# Mutating a minibinder against a Deinococcus lactoylglutathione lyase family enzyme

The target is a catechol 2,3-dioxygenase-like lactoylglutathione lyase family enzyme from Deinococcus.

Target sequence: MSWTLEVIVVPVTDLDRARTFYADGLGFHVDHDTVRGGQRVIQFTPPGSGCSVVMGSALRPMPPGTLRGMQLVVNDLRAAHAELLARGVPAGDIQVLGGPSPRPATADDDLNFVGFLSFQDPDGNGWTVQQITARP

Starting binder: SKLEELQQILKELYEIKADIKESFKKNKEKYKRFGIGLEGFKERRRTALTFVQNQIDMVYNAILKELQ

This is the structural model for those sequences.
């Protein structure tokens, strides 16, 4: 069996604010942003991913701001962290996992697989970013 | 009424579906400039249309339930 995760619905309250965050802040491509009457649907696709992020005013599967467990992967987490901060995304400090307890990263740490940071979107939906420089 | 609200939502979702088709048609050259390629363009269009169709189906089923 071969699976593809195609769509994640992200519950937000203000679609204009979310579009600014996800497109301008995170750099996701806006595939479409379509509105009629009281209904609006926005689809984003992160560069390099086949999975899309969808937001809409109709049918929210969970309360806005409650999504957790979404993880992005980048090749260079220090560069991604700096870019996020420069774009106004309140990214947390880089942490190293995998030892006895999580700890802040130092400049000498090899972050491959073990480097993580977190941020929230404007509604409070939580994201993490992991560094994976090379896959086996 | 709930039925009238669901019927209005359904109408708006069908209109959004048609507008999505037109948006992808108008933006096809923009996708080429981003280097997405034909397969990536088709996949993103299919994802968008499938999502809205699922919403249409859910609202349609809610209307049927109200008519029982």
């Amino acid at each position: 069996m071969s699976w593809t995760l195609e769509v994640i619905v992200v519950p937000v309250t203000d679609l204009d604010r979310a579009r600014t965050f996800y497109a301008d802040g995170l750099g996701f491509h806006v595939d479409h942003d379509t509105v009629r009457g009281g209904q609006r649907v926005i689809q984003f696709t992160p560069p390099g991913s086949g999975c899309s992020v969808v937001m809409g005013s109709a049918l929210r599967p969970m309360p806005p701001g409650t999504l957790r467990g979404m993880q992005l992967v980048v090749n260079d987490l220090r560069a991604a962290h700096a870019e996020l901060l420069a774009r106004g995304v309140p990214a947390g400090d880089i942490q190293v996992l995998g030892g006895p307890s999580p700890r802040p990263a130092t400049a000498d740490d090899d972050l491959n697989f073990v480097g993580f940071l977190s941020f929230q979107d404007p509604d409070g939906n939580g994201w993490t970013v992991q560094q994976i420089t090379a896959r086996p | 009424s709930k039925l009238e609200e669901l019927q209005q939502i359904l109408k708006e979702l069908y209109e959004i579906k048609a507008d999505i088709k037109e948006s992808f048609k108008k933006n096809k050259e923009k996708y080429k400039r981003f280097g997405i390629g034909l397969e990536g363009f088709k996949e993103r269009r299919r994802t968008a249309l499938t999502f809205v169709q699922n919403q249409i189906d859910m609202v349609y089923n809610a209307i049927l339930k109200e008519l029982q």

All structures and binding effects here are computed predictions, not measurements.

## 1. I16H

Given I16H, the model expects much weaker binding than for the starting design, which remains the template (the best design so far). Binder Ile16, on helix 1, rests against target Thr34, Arg36 and Gln39. The histidine variant cannot be placed reliably, which suggests that a polar ring is a poor substitute for branched hydrocarbon here.

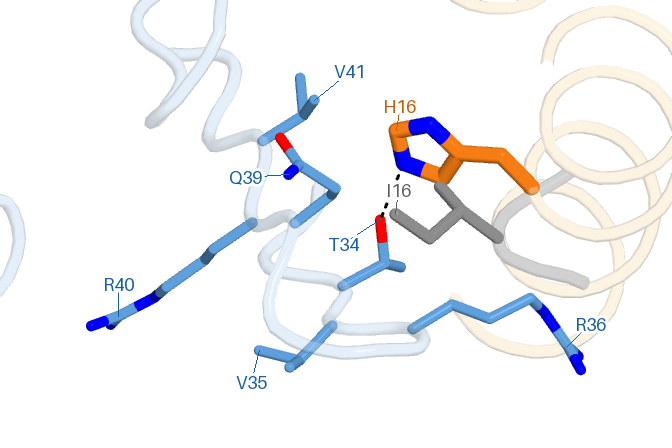
I16H near target Thr34, Arg36 and Gln39, with the old side chain gray, the new one orange and target residues blue. Here and below, any dashes link polar atoms that lie close in one sampled model; the description keeps to bonds found in a majority of the models.

## 2. A48L

A48L seems to hurt predicted binding and is dropped. Binder Ala48, on helix 2, sits close enough to hydrogen-bond through its backbone to target Gln43. Leucine may crowd that approach, though there is no dependable pose to check.

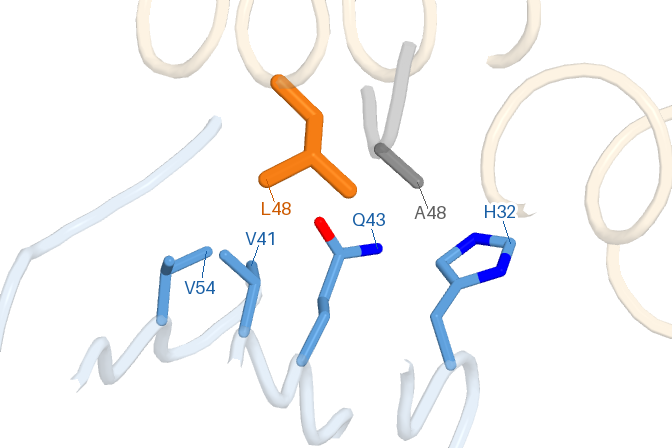
A48L beside target His32, Val41 and Gln43.

## 3. F51N

With F51N in place, the binder is predicted to bind worse, so the template stands. Binder Phe51, on helix 2, covers target Val7, Val9, Val41 and Val54. The variant has no clear docking position, probably because small, polar asparagine cannot bury this greasy patch.

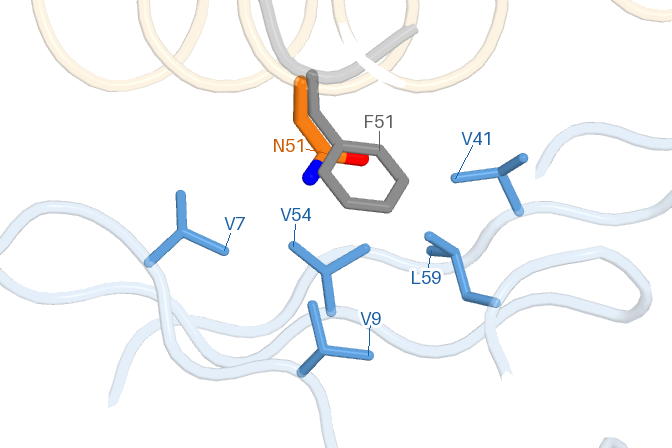
F51N facing target Val7, Val9, Val41 and Val54.

## 4. E15F/A48T

As for E15F/A48T, the modelled binding is far looser, and neither mutation is kept. In the template, Glu15 on helix 1 leans on target Arg36, while the binder's Ala48 backbone bonds to target Gln43. Phenylalanine removes a negative charge beside arginine, and threonine adds a branch near the target surface. Either could hurt, and the uncertain pose cannot separate them.

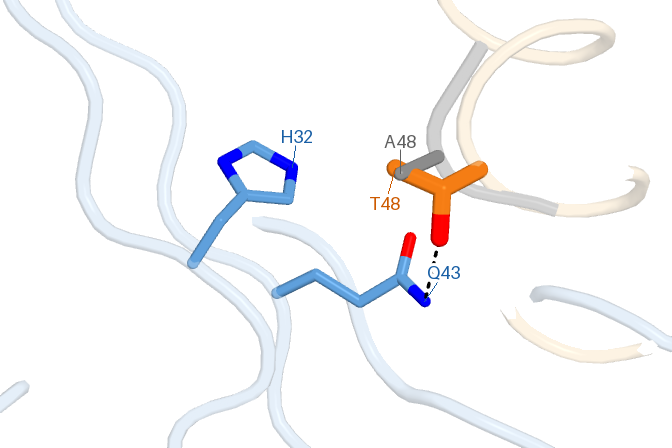
A48T next to target His32 and Gln43.

## 5. R44L

The takeaway for R44L is that predicted binding holds about steady. Binder Arg44, on helix 2, touches target Asp31 and Thr45 and forms a salt bridge with that aspartate. Leucine loses the bridge but preserves the packing and the backbone hydrogen bond to target Gln43, so the charge appears dispensable. The template keeps arginine.

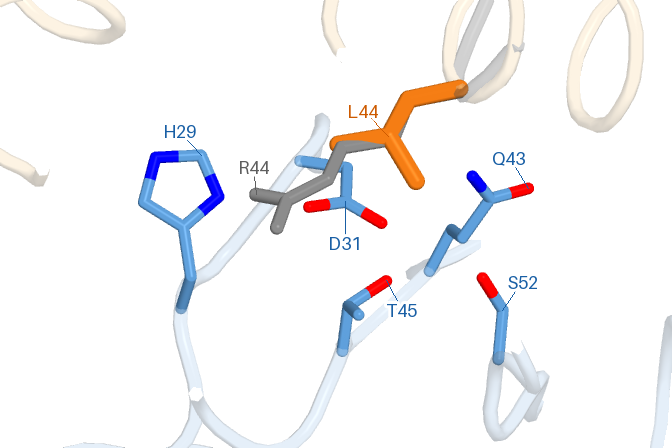
R44L among target Asp31, Gln43 and Thr45.

## 6. E12F

Carrying E12F, the binder is expected to attach less firmly, so glutamate stays. Binder Glu12, on helix 1, lies against target Arg36, Gly37 and Gln39. No convincing pose emerges with phenylalanine. This polar turn, with its positive charge, may prefer a flexible acid to a bulky ring.

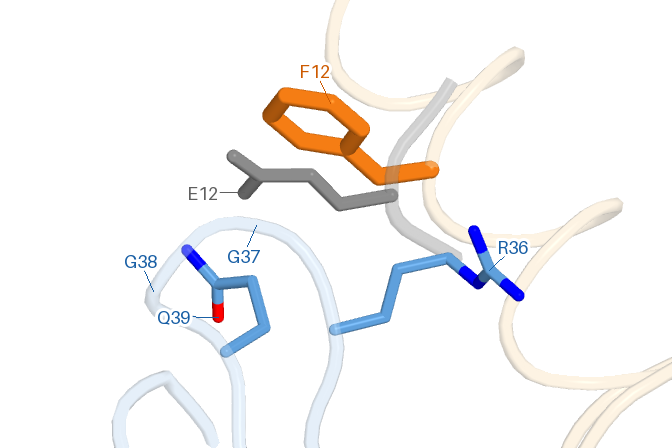
E12F beside target Arg36, Gly37, Gly38 and Gln39.

## 7. A48S/Q55F

For A48S/Q55F, the model expects diminished binding, and the template is unchanged. Both positions are on helix 2, where binder Ala48 meets target Gln43 and binder Gln55 touches target Leu59. Serine favors helices less than alanine does, which could outweigh any hydrophobic gain from phenylalanine. Without a trustworthy pose or separate variants, the cause stays open.

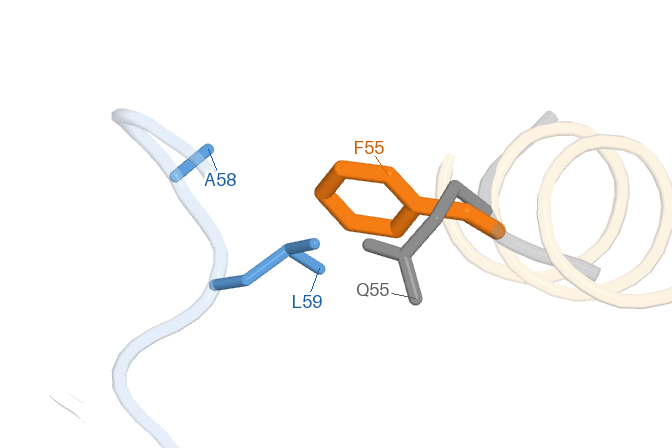
Q55F near target Ala58 and Leu59.

## 8. E43R

E43R seems to help predicted binding greatly and joins the template. Binder Glu43, on helix 2, puts a negative charge near target Glu6. Arginine instead nestles against target Glu6, Gly50 and Cys51, hydrogen-bonding to the Glu6 and Gly50 backbones and to target Ser52.

Nearby, binder Arg46 gains a salt bridge to target Glu6 and binder Thr47 reaches target Val7, while binder Phe51 loses target Val9. The likely benefit is twofold: the repulsion disappears, and a long hydrogen-bond donor engages the target's loops.

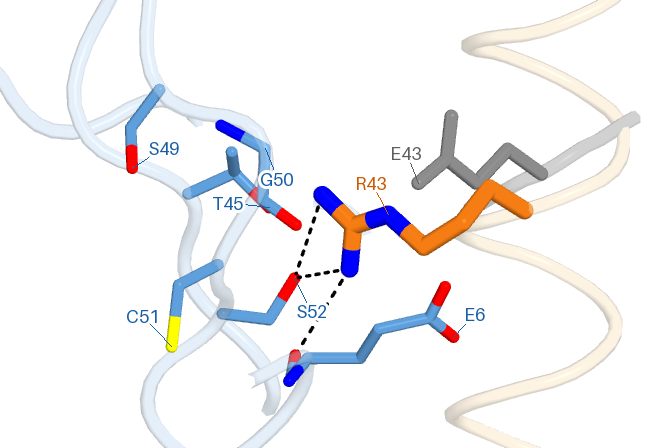
E43R among target Glu6, Gly50, Cys51 and Ser52.

## 9. Y31N/Q55Y

With Y31N/Q55Y, the binder is predicted to bind worse than the new template, and the pair is set aside. Binder Tyr31, on helix 1, rests on target His29, which the shorter asparagine only grazes. In this template, binder Gln55 touches target Ser57 and hydrogen-bonds to the backbones of target Ala58 and Leu59, whereas tyrosine simply lies against Leu59. Either loss could matter, and contacts also shift at binder Arg43 and Phe51.

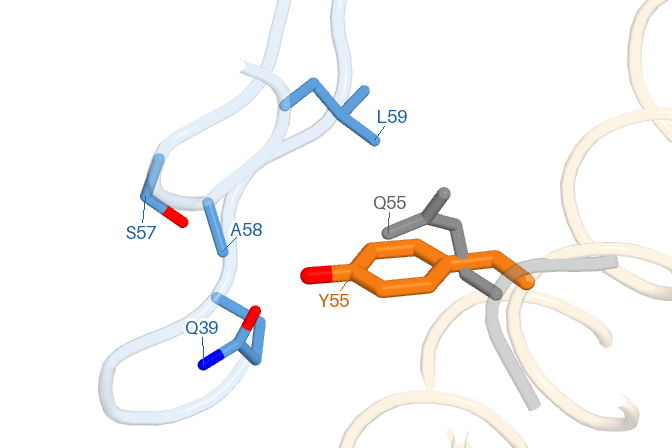
Q55Y beside target Ser57, Ala58 and Leu59.

## 10. I20K/R43H

Regarding I20K/R43H, computed binding is far looser, with no reliable pose, so both are discarded. Binder Ile20, on helix 1, sits against target His32 and Thr34, where lysine would bring charge into a packed spot. Histidine at binder position 43 probably lacks the reach for arginine's hydrogen bonds to target Glu6, Gly50 and Ser52. Each mutation's share is unknown.

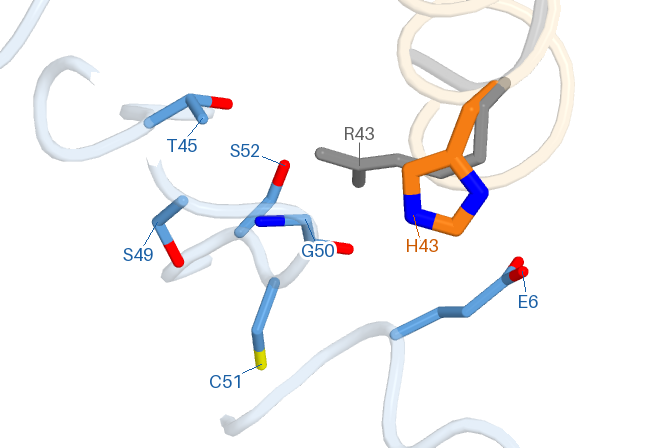
R43H near target Glu6, Gly50 and Ser52, with the variant laid onto the template's pose.

## 11. E12D/L13R

The upshot of E12D/L13R is that predicted binding deteriorates sharply, and the template stands. On binder helix 1, the shorter Asp12 keeps target Arg36 but loses Gly37 and Gln39. Binder Leu13 only brushes target Gln39 and Ala58, while arginine hydrogen-bonds to Gln39. Binder Arg43 also rearranges, trading its packing and backbone bond at target Glu6 for a salt bridge. The new polar contacts apparently fail to repay the losses.

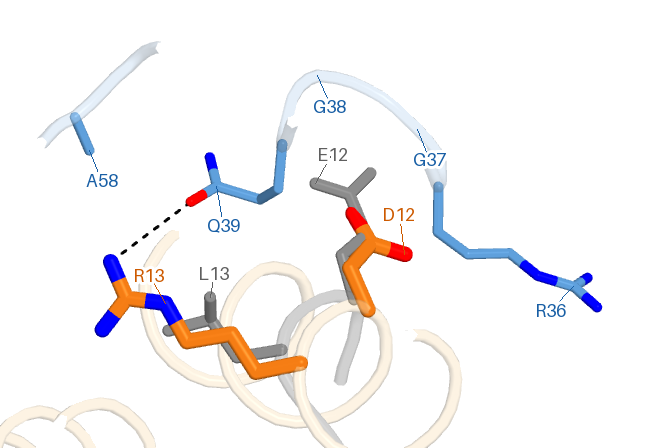
E12D/L13R near target Arg36, Gly37, Gln39 and Ala58.

## 12. I20V/R46L

Carrying I20V/R46L, the binder is expected to hold on much less firmly, and neither mutation goes forward. Binder Val20 still touches target His32 and Thr34. On helix 2, binder Leu46 gives up the salt bridge to target Glu6 and finds no lasting partner, and binder Arg43 loses its hold on Glu6 too. That disruption is a plausible cause, although the smaller valine may contribute.

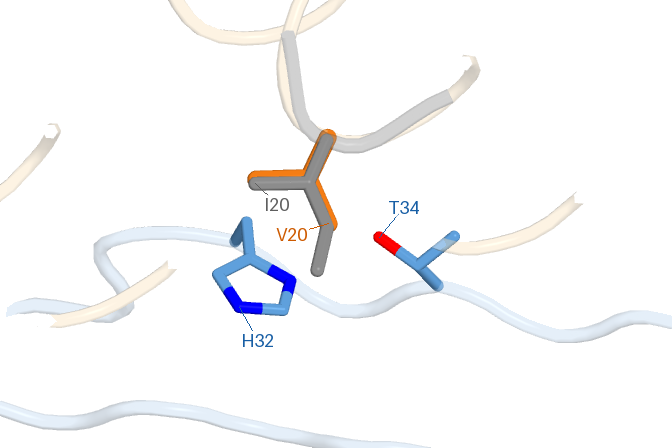
I20V against target His32 and Thr34.

## 13. Y31H/A48Y

Given Y31H/A48Y, the model expects greatly diminished binding, so the template stays. Binder His31 loses steady contact with target His29. Binder Tyr48 keeps the backbone bond to target Gln43, adds packing on target His32, Val41, Ile42 and Gln43, and hydrogen-bonds to target Thr34 and Val41.

Meanwhile, binder Glu12, Asp19 and Ile20 lose their packing on target Arg36, Thr34 and His32, respectively. The large ring may be making its contacts at helix 1's expense, though its effect is not isolated.

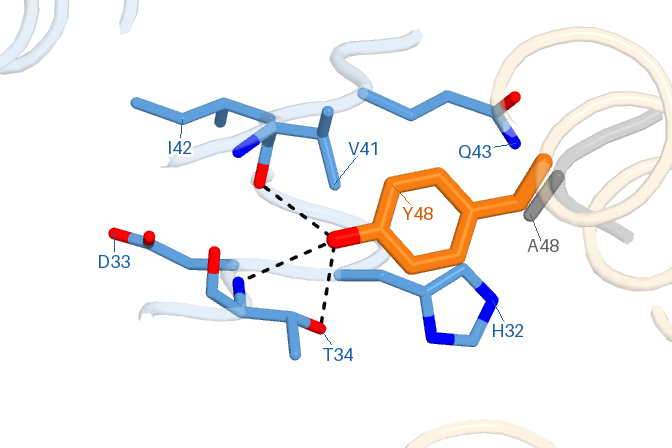
A48Y among target His32, Thr34, Val41, Ile42 and Gln43.

## 14. Y31F/F34D

Y31F/F34D appears to help modelled binding, and both mutations enter the template. Binder Tyr31 and Phe34, late in helix 1, each touch target His29. Afterward, binder Phe31 also reaches target Asp31, binder Asp34 adds a hydrogen bond to His29, and binder Phe51 regains target Val9. Offering the histidine both a ring and a hydrogen-bond acceptor makes chemical sense, but the credit belongs to the pair.

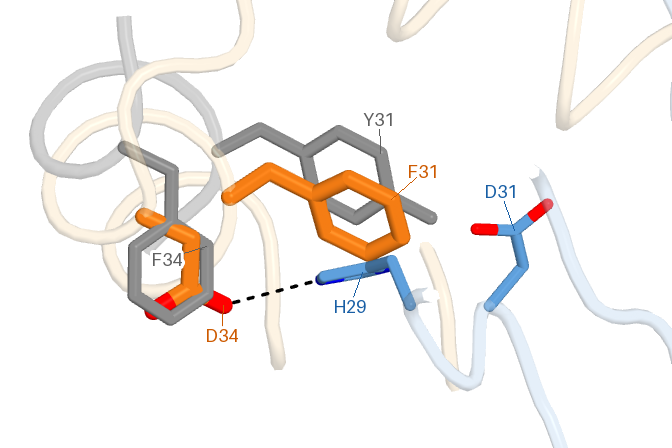
Y31F/F34D beside target His29 and Asp31.

## 15. I9T

With I9T in place, the binder is predicted to bind about the same, and isoleucine is retained. Either side chain at this helix 1 position touches target Gln39, so the contact seems not to need a strongly hydrophobic residue.

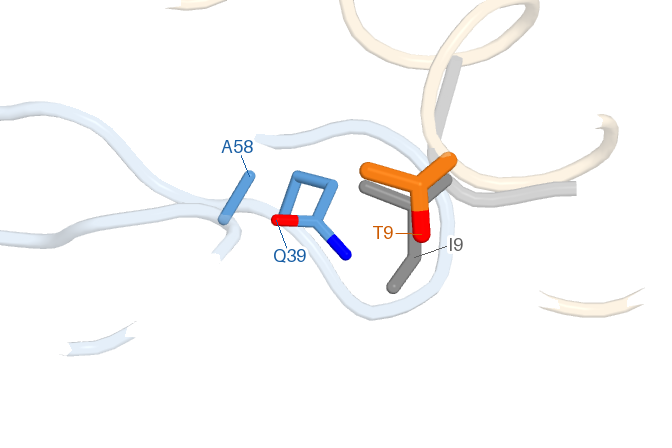
I9T near target Gln39 and Ala58.

## 16. G40D

As for G40D, computed binding is tighter, and the mutation is kept. Neither glycine nor aspartate at this helix 2 position touches the target consistently. Elsewhere, binder Glu12 gains a hydrogen bond to the backbone of target Gly38, and binder Arg43 loses target Cys51. These contacts do not clearly explain the gain. Replacing a flexible glycine may steady the helix.

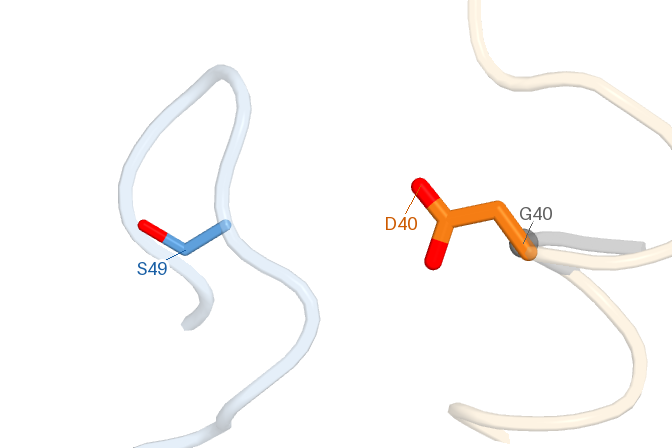
G40D shown with target Ser49.

## What this target wants from a binder

The best design overall carries Y31F/F34D/G40D/E43R and is predicted to bind far better than the start.

Final binder: SKLEELQQILKELYEIKADIKESFKKNKEKFKRDGIGLEDFKRRRRTALTFVQNQIDMVYNAILKELQ

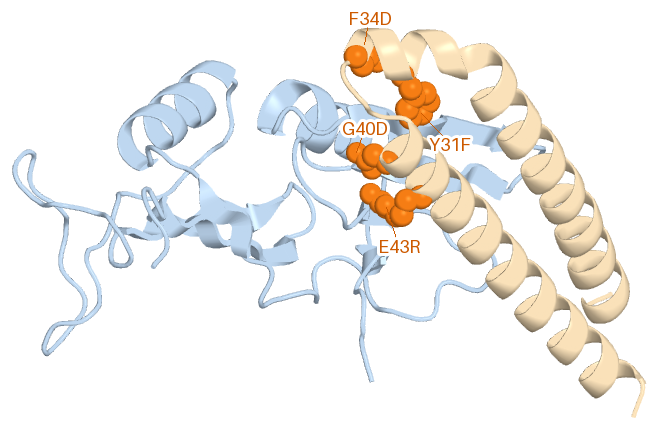
The final complex, with the target pale blue, the binder pale orange and the Y31F/F34D/G40D/E43R side chains as orange spheres.

The predictions most clearly favor long, positive side chains around target Glu6. Binder Arg43 bonds to the loops there, and binder Arg46 supplies a salt bridge. Further along helix 2, they favor hydrophobic Phe51 over the target's valines and small Ala48 beside target Gln43. Every variant replacing that alanine fares worse, though only leucine is tested alone.

On binder helix 1, the predictions favor aliphatic Ile16, and probably Ile20, near target Thr34, along with full-length Glu12 beside target Arg36. They also prefer binder Phe31 and Asp34 together at target His29, and binder Asp40 outside the contact surface. Binder positions 9 and 44 tolerate threonine and leucine, respectively.

The predictions argue against an acid at binder position 43, the polar replacements tried at 16 and 51, and extra bulk at 48, even when that bulk brings new contacts.